User: My starting design is an 82-residue minibinder against a PEP-CTERM sorting domain-containing protein from a Phycisphaerales bacterium.

Target: MRIVLAAAAAATMTSAGLAGTGPTVWSGYDYSFSKSAFGSEQDQITDNVAITRGNVAGIFNAVSETSYSSNFSPAGTVWAFGHAADWASLTFDDWQTTVGSNPPSSVGQDMVMWLQTDGIVLDVRFTEWGPGPSNGGSFSYVRATPTPGGAAVLGLAGLGVMRRRRR

Starting binder: DEQREEYRELLRIMAQLFEEQGEQQGDQQFQQVLQQYKGSNPDYADIKNADDFVAFLDKQGVYEDEDFKPSDYVPGSFMKNW

How does it sit?

Reply: The structures and outcomes here are all computed, with each design judged at its modelled interface rather than measured. The binder's third helix sets Asp51, Val54 and Asp58 against a target surface formed by Phe38, Gly54, Asn55 and Pro133. Its second helix reaches target Ala57, Tyr68 and Ser70. Binder loop residues Tyr63 and Met79 lie along target Gly132 to Ser134, while its terminal Trp82 meets target Tyr68, Trp95 and Pro103, among others.

User: Binder Asp51 rests against target Gly54 and Asn55, hydrogen bonding to Asn55 through both side chain and backbone. Tell me plainly whether Asp51 to His helps or harms predicted binding.

Reply: It harms predicted binding, so the starting design remains the parent, the one the next swap builds on. The variant has no reliable placement. Histidine's bulkier ring probably cannot reproduce aspartate's hydrogen bond to the target backbone.

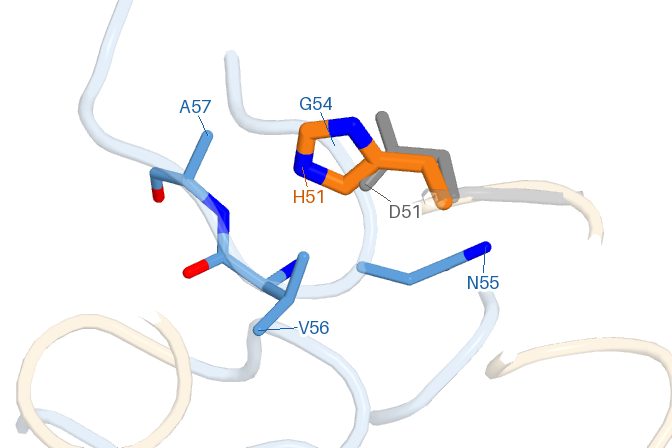
Asp51 to His, laid onto the parent's pose, with the old side chain gray, the new one orange and target Gly54 to Ala57 blue. In every panel, a dashed line is a polar contact in that particular model; the text follows the consensus of the predictions, so the two can differ.

User: Glu23, in the binder's second helix, lies against target Ala57 and Tyr68. Predict the effect of Glu23 to Tyr on complex formation.

Reply: Complex formation is predicted to be favoured, and this variant becomes the parent. Tyr23 touches the same residues. A methyl group and an aromatic ring likely make better neighbours for tyrosine than for charged glutamate.

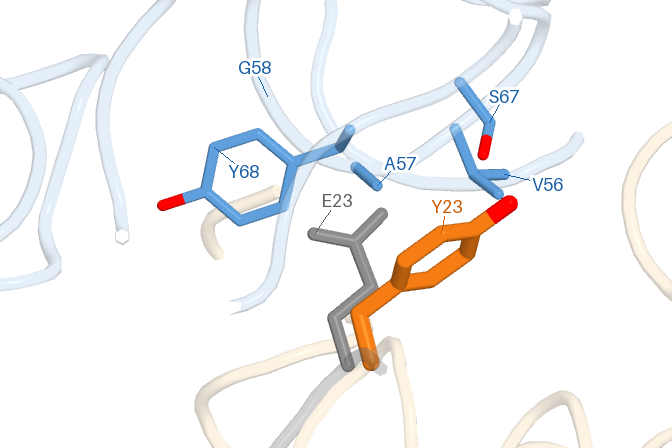
Glu23 to Tyr beside target Ala57 and Tyr68.

User: In this parent, binder Asp51 keeps its contacts and also bonds side chain to side chain with target Asn55. True or false: Asp51 to Asn strengthens predicted binding.

Reply: False; predicted binding gets far weaker, and no dependable pose emerges. Asparagine is nearly the same size, which suggests the site needs aspartate's charge or its paired hydrogen bond acceptors. Asp51 stays.

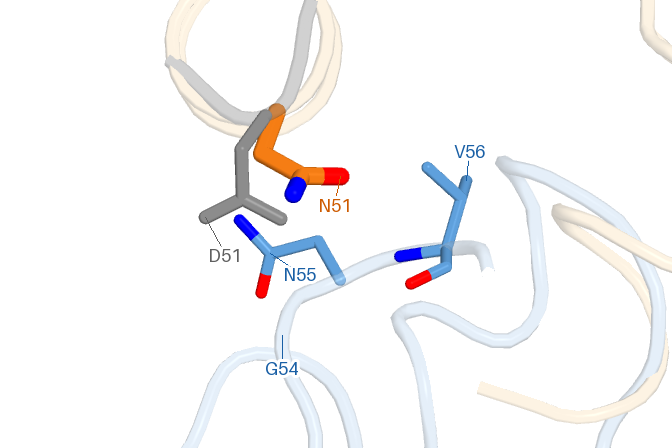
Asp51 to Asn, overlaid on the parent's pose, with target Gly54, Asn55 and Val56.

User: Val54, in the binder's third helix, nestles among target Phe38, Asn55, Val56 and Pro133. Val54 to Tyr: good idea or bad idea?

Reply: Bad idea; modelled binding drops sharply, so valine is kept. Where the variant would sit is uncertain. The space that holds a compact valine is probably too tight for tyrosine.

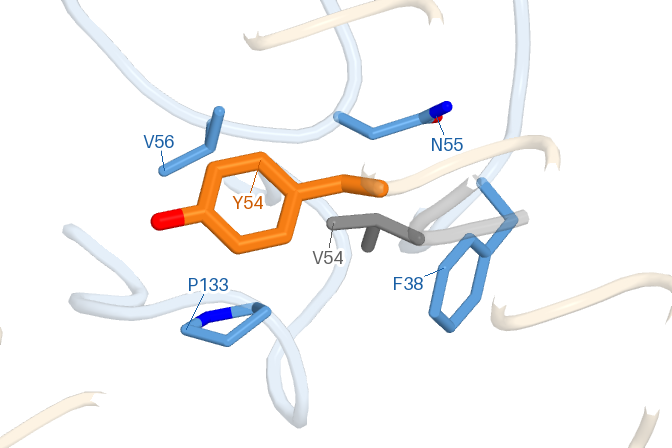
Val54 to Tyr among target Phe38, Asn55, Val56 and Pro133.

User: One turn along that helix, binder Asp58 touches target Phe38. Would Asp58 to Tyr make a stronger or a weaker candidate?

Reply: Neither; it is predicted to be about equivalent, and the parent keeps Asp58. Tyr58 still meets target Phe38 and finds no other partner. Placing one aromatic ring near another is apparently not enough for a gain.

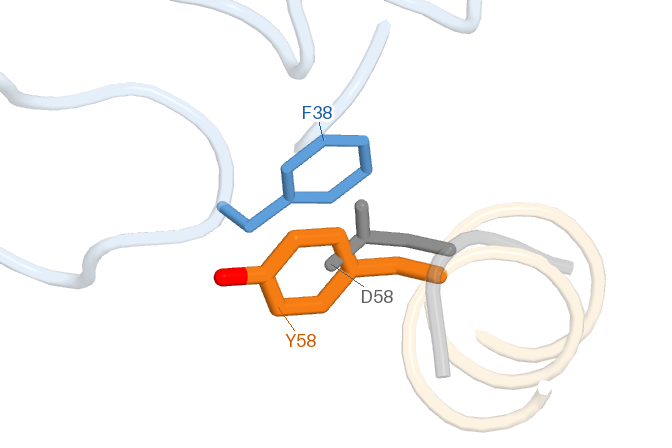
Asp58 to Tyr next to target Phe38.

User: Gln24, in the binder's second helix, leans on target Ser70. Does Gln24 to Phe help or harm?

Reply: It harms predicted binding badly, leaving no trustworthy pose, and Gln24 stays. A rigid, nonpolar ring may be a poor match for a polar stretch of target loop that accommodates a flexible amide.

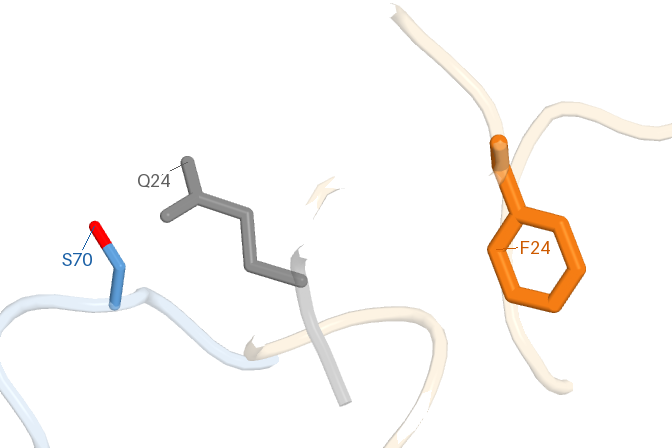
Gln24 to Phe, laid onto the parent's pose, near target Ser70.

User: Binder Tyr23 lies against target Ala57 and Tyr68. What does Tyr23 to Leu do to complex formation?

Reply: It is predicted to leave complex formation about the same, so Tyr23 is retained. Leu23 reaches the same target residues. The earlier gain therefore seems to come from hydrophobic contact or from shedding glutamate's charge, with no special need for a ring.

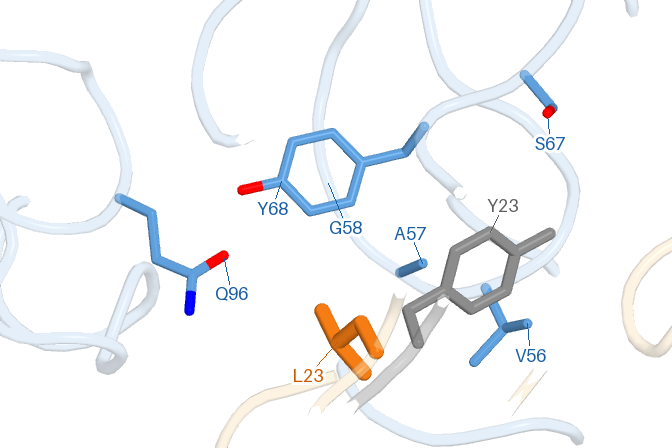
Tyr23 to Leu beside target Ala57, Tyr68 and their neighbours.

User: Tyr63, in a binder loop, contacts target Phe38, Pro133 and Ser134. True or false: Tyr63 to Phe strengthens predicted binding.

Reply: True, predicted binding improves, and Phe63 joins Tyr23 in the parent. The ring keeps the same partners, while elsewhere the backbone of binder Asn81 gains a hydrogen bond to target Trp129. The swap removes only a hydroxyl, which may have been poorly accommodated on this largely nonpolar patch.

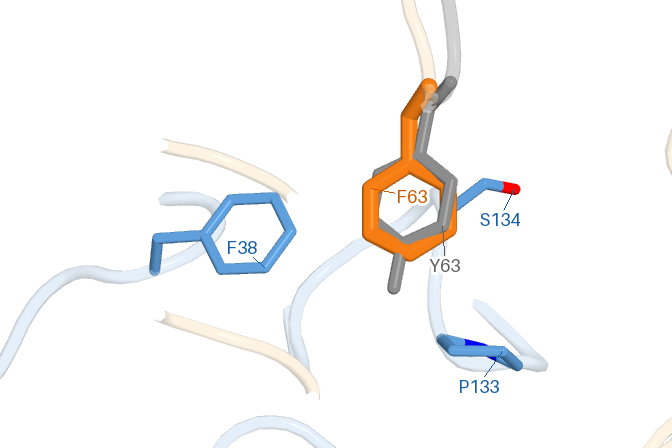
Tyr63 to Phe with target Phe38, Pro133 and Ser134.

User: Met79, in the binder's tail loop, touches target Pro133 in this parent. Met79 to Phe: good idea or bad idea?

Reply: Good idea; computed affinity rises, and Phe79 is carried forward. It lies against target Gly132 and Pro133 and forms a backbone-to-backbone hydrogen bond with Gly132. Binder Phe18 now touches target Val56, and binder Asp51 bonds to that valine's backbone. The backbone of binder Trp82 takes over from Asn81 in bonding to target Trp129, and loses a bond to target Ala57. The flat ring plausibly fits the glycine and proline surface and helps settle the tail.

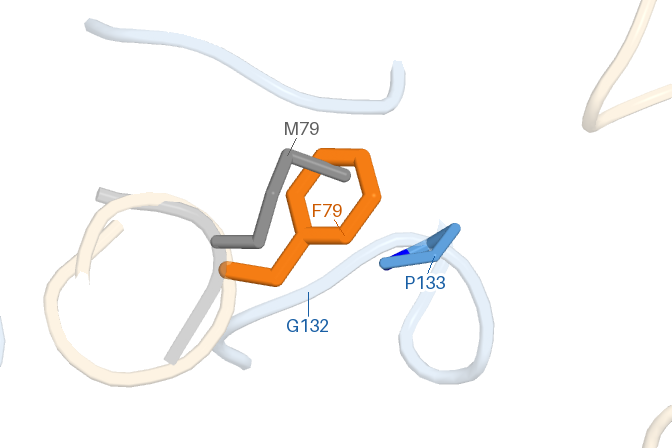
Met79 to Phe beside target Gly132 and Pro133.

User: Binder Asp51 still rests on target Gly54 and Asn55, and now bonds to the backbone of both Asn55 and Val56. On this parent, would Asp51 to Asn be a stronger or a weaker candidate?

Reply: Far weaker, the prediction says, so it is dropped. Asn51 turns up elsewhere, touching target Tyr68 and hydrogen bonding to target Gln96. Binder Phe18 loses target Val56, and binder Val54 loses target Phe38. This shift suggests that aspartate helps hold the whole binder in register.

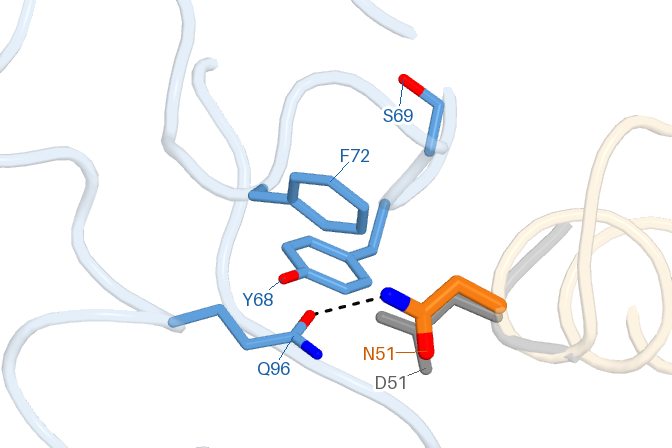
Asp51 to Asn, with the parent laid onto the variant's pose, near target Tyr68, Ser69, Phe72 and Gln96.

User: Phe78, in the binder's tail loop, only grazes target Val56 and Ala57. Plainly, does Phe78 to Val help or harm?

Reply: It harms predicted binding greatly, and Phe78 stays. Val78 makes no consistent contact with the target. Binder Phe79 also loses its bond to target Gly132, and binder Trp82 comes away from target Ser101 and Pro103. The large ring probably braces the tail so that its neighbours can engage.

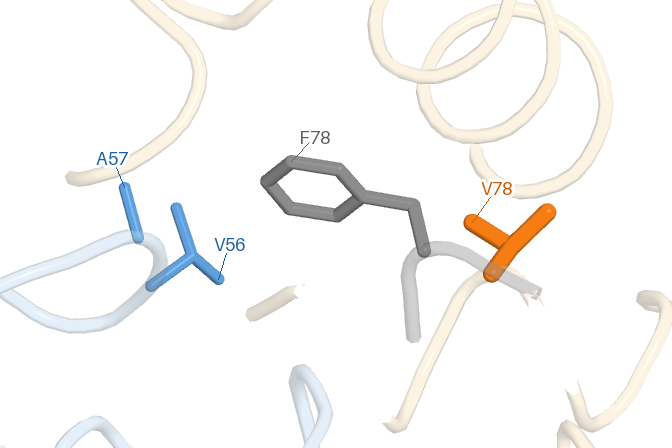
Phe78 to Val near target Val56 and Ala57.

User: Binder Phe79 covers target Gly132 and Pro133, with a backbone bond to Gly132. Predict the outcome of Phe79 to Leu.

Reply: Complex formation is predicted to be disfavoured, so the parent keeps Phe79. Leu79 preserves the backbone bond but loses the close packing. Since methionine also trails phenylalanine here, a broad, flat face seems to matter beyond hydrophobicity alone.

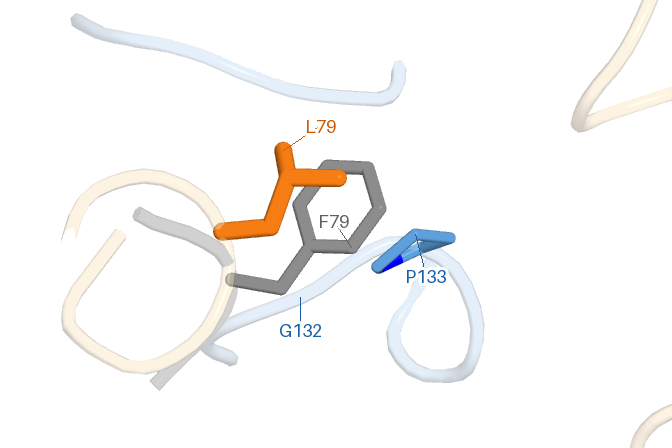
Phe79 to Leu beside target Gly132 and Pro133.

User: Binder Phe63 sits against target Phe38, Pro133 and Ser134. True or false: Phe63 to Asn strengthens modelled binding.

Reply: False; modelled binding gets much weaker, and Phe63 remains. Asn63 reaches only target Ser134. A short polar side chain likely cannot span the nonpolar surfaces of target Phe38 and Pro133 as either aromatic residue does.

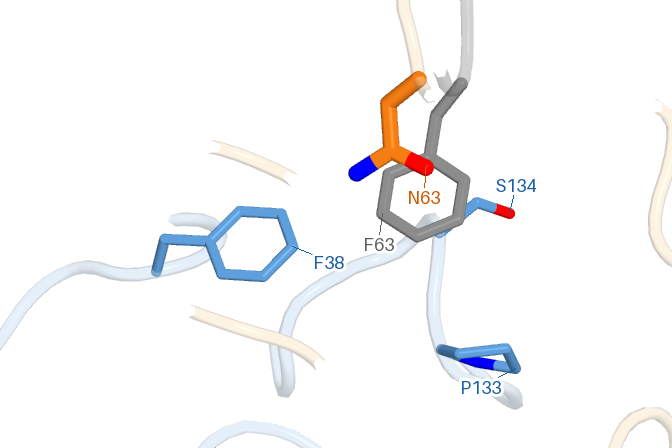
Phe63 to Asn with target Phe38, Pro133 and Ser134.

User: Binder Val54 is still surrounded by target Phe38, Asn55, Val56 and Pro133. With binder Phe63 and Phe79 in place, is Val54 to Tyr a good or a bad idea?

Reply: Bad idea; expected binding again falls steeply, with no convincing pose, and the swap is discarded. The intervening changes apparently make no room for tyrosine.

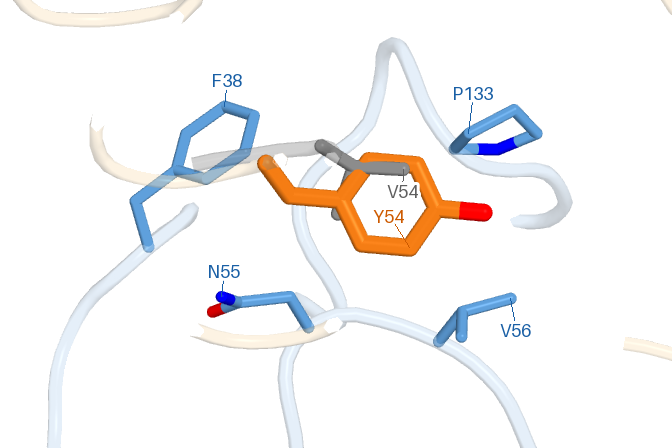
Val54 to Tyr shown with target Phe38, Asn55, Val56 and Pro133.

User: For that same valine, with the same target neighbours, would Val54 to His be a stronger or a weaker candidate?

Reply: Much weaker, by prediction, so Val54 stays. This variant cannot be placed with confidence either. Histidine is smaller than tyrosine, but both are bulkier and more polar than valine, and either property could be the trouble.

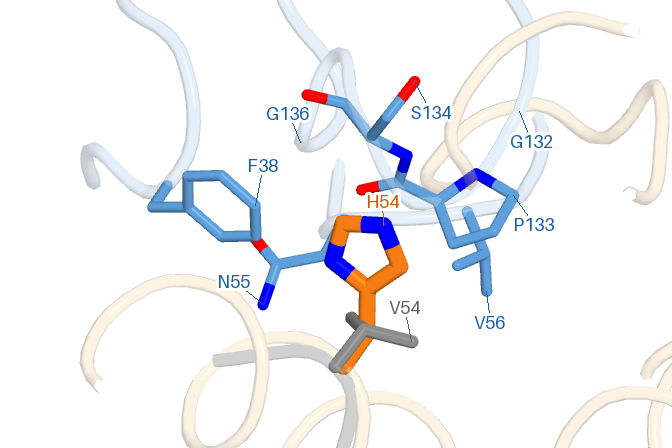
Val54 to His, overlaid on the parent's pose, near target Phe38, Asn55, Val56 and Pro133.

User: Binder Asp51 lies on target Gly54 and Asn55. Its side chain bonds to the target backbone at Asn55 and Val56, and its own backbone bonds to Asn55. Tell me whether Asp51 to Pro helps or harms.

Reply: It harms predicted binding severely, and the parent is unchanged. There is no reliable pose to inspect, but proline has neither a carboxylate nor a backbone NH, so it probably forfeits both kinds of hydrogen bond.

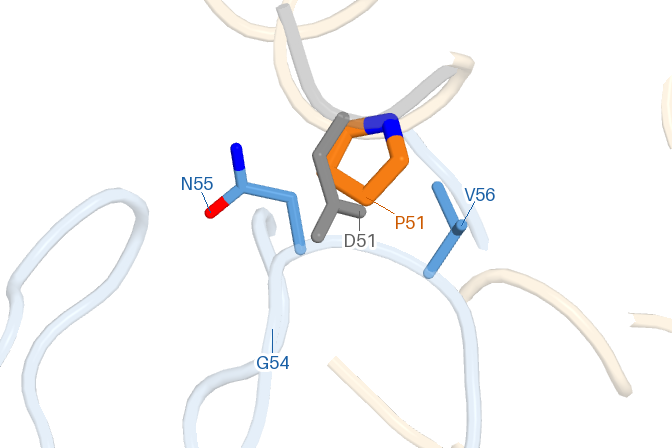
Asp51 to Pro, laid onto the parent's pose, with target Gly54, Asn55 and Val56.

User: Which design comes out best overall?

Reply: The one carrying Glu23 to Tyr, Tyr63 to Phe and Met79 to Phe. It is predicted to bind far better than the start, and its interface is modelled with confidence.

Final binder: DEQREEYRELLRIMAQLFEEQGYQQGDQQFQQVLQQYKGSNPDYADIKNADDFVAFLDKQGVFEDEDFKPSDYVPGSFFKNW

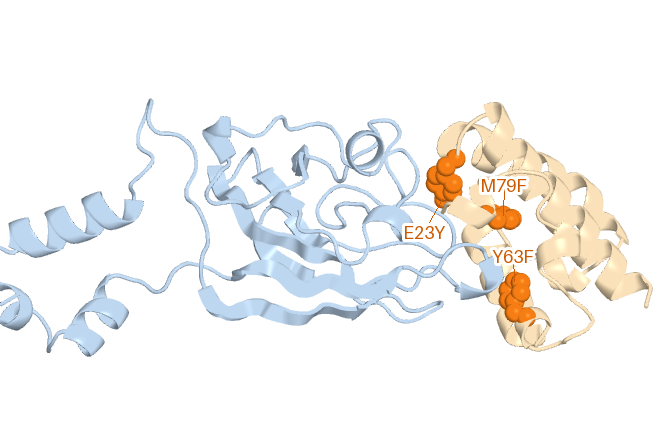
The whole final complex, with the target pale blue, the binder pale orange and the side chains that differ from the start as orange spheres.

User: So what does this target want from a binder?

Reply: The predictions favour aspartate at binder position 51, hydrogen bonded to the target backbone at Asn55 and Val56, with a compact valine at 54 beside it. They favour phenylalanine at binder 63, against target Phe38 and Pro133, and at binder 79, over target Gly132 and Pro133. Binder 23 does about equally well with tyrosine or leucine against target Ala57 and Tyr68, and binder 58 accepts aspartate or tyrosine. Binder Trp82 makes extensive contacts, though no swap tests it.

The predictions also favour keeping binder Gln24, which in the final design bonds to the backbone of target Tyr68, and binder Phe78, which seems to support the tail despite little direct contact. In the binder, they argue against replacing Asp51 even with asparagine, putting bulky rings at 24 or 54, or trading the rings at 63, 78 and 79 for smaller side chains.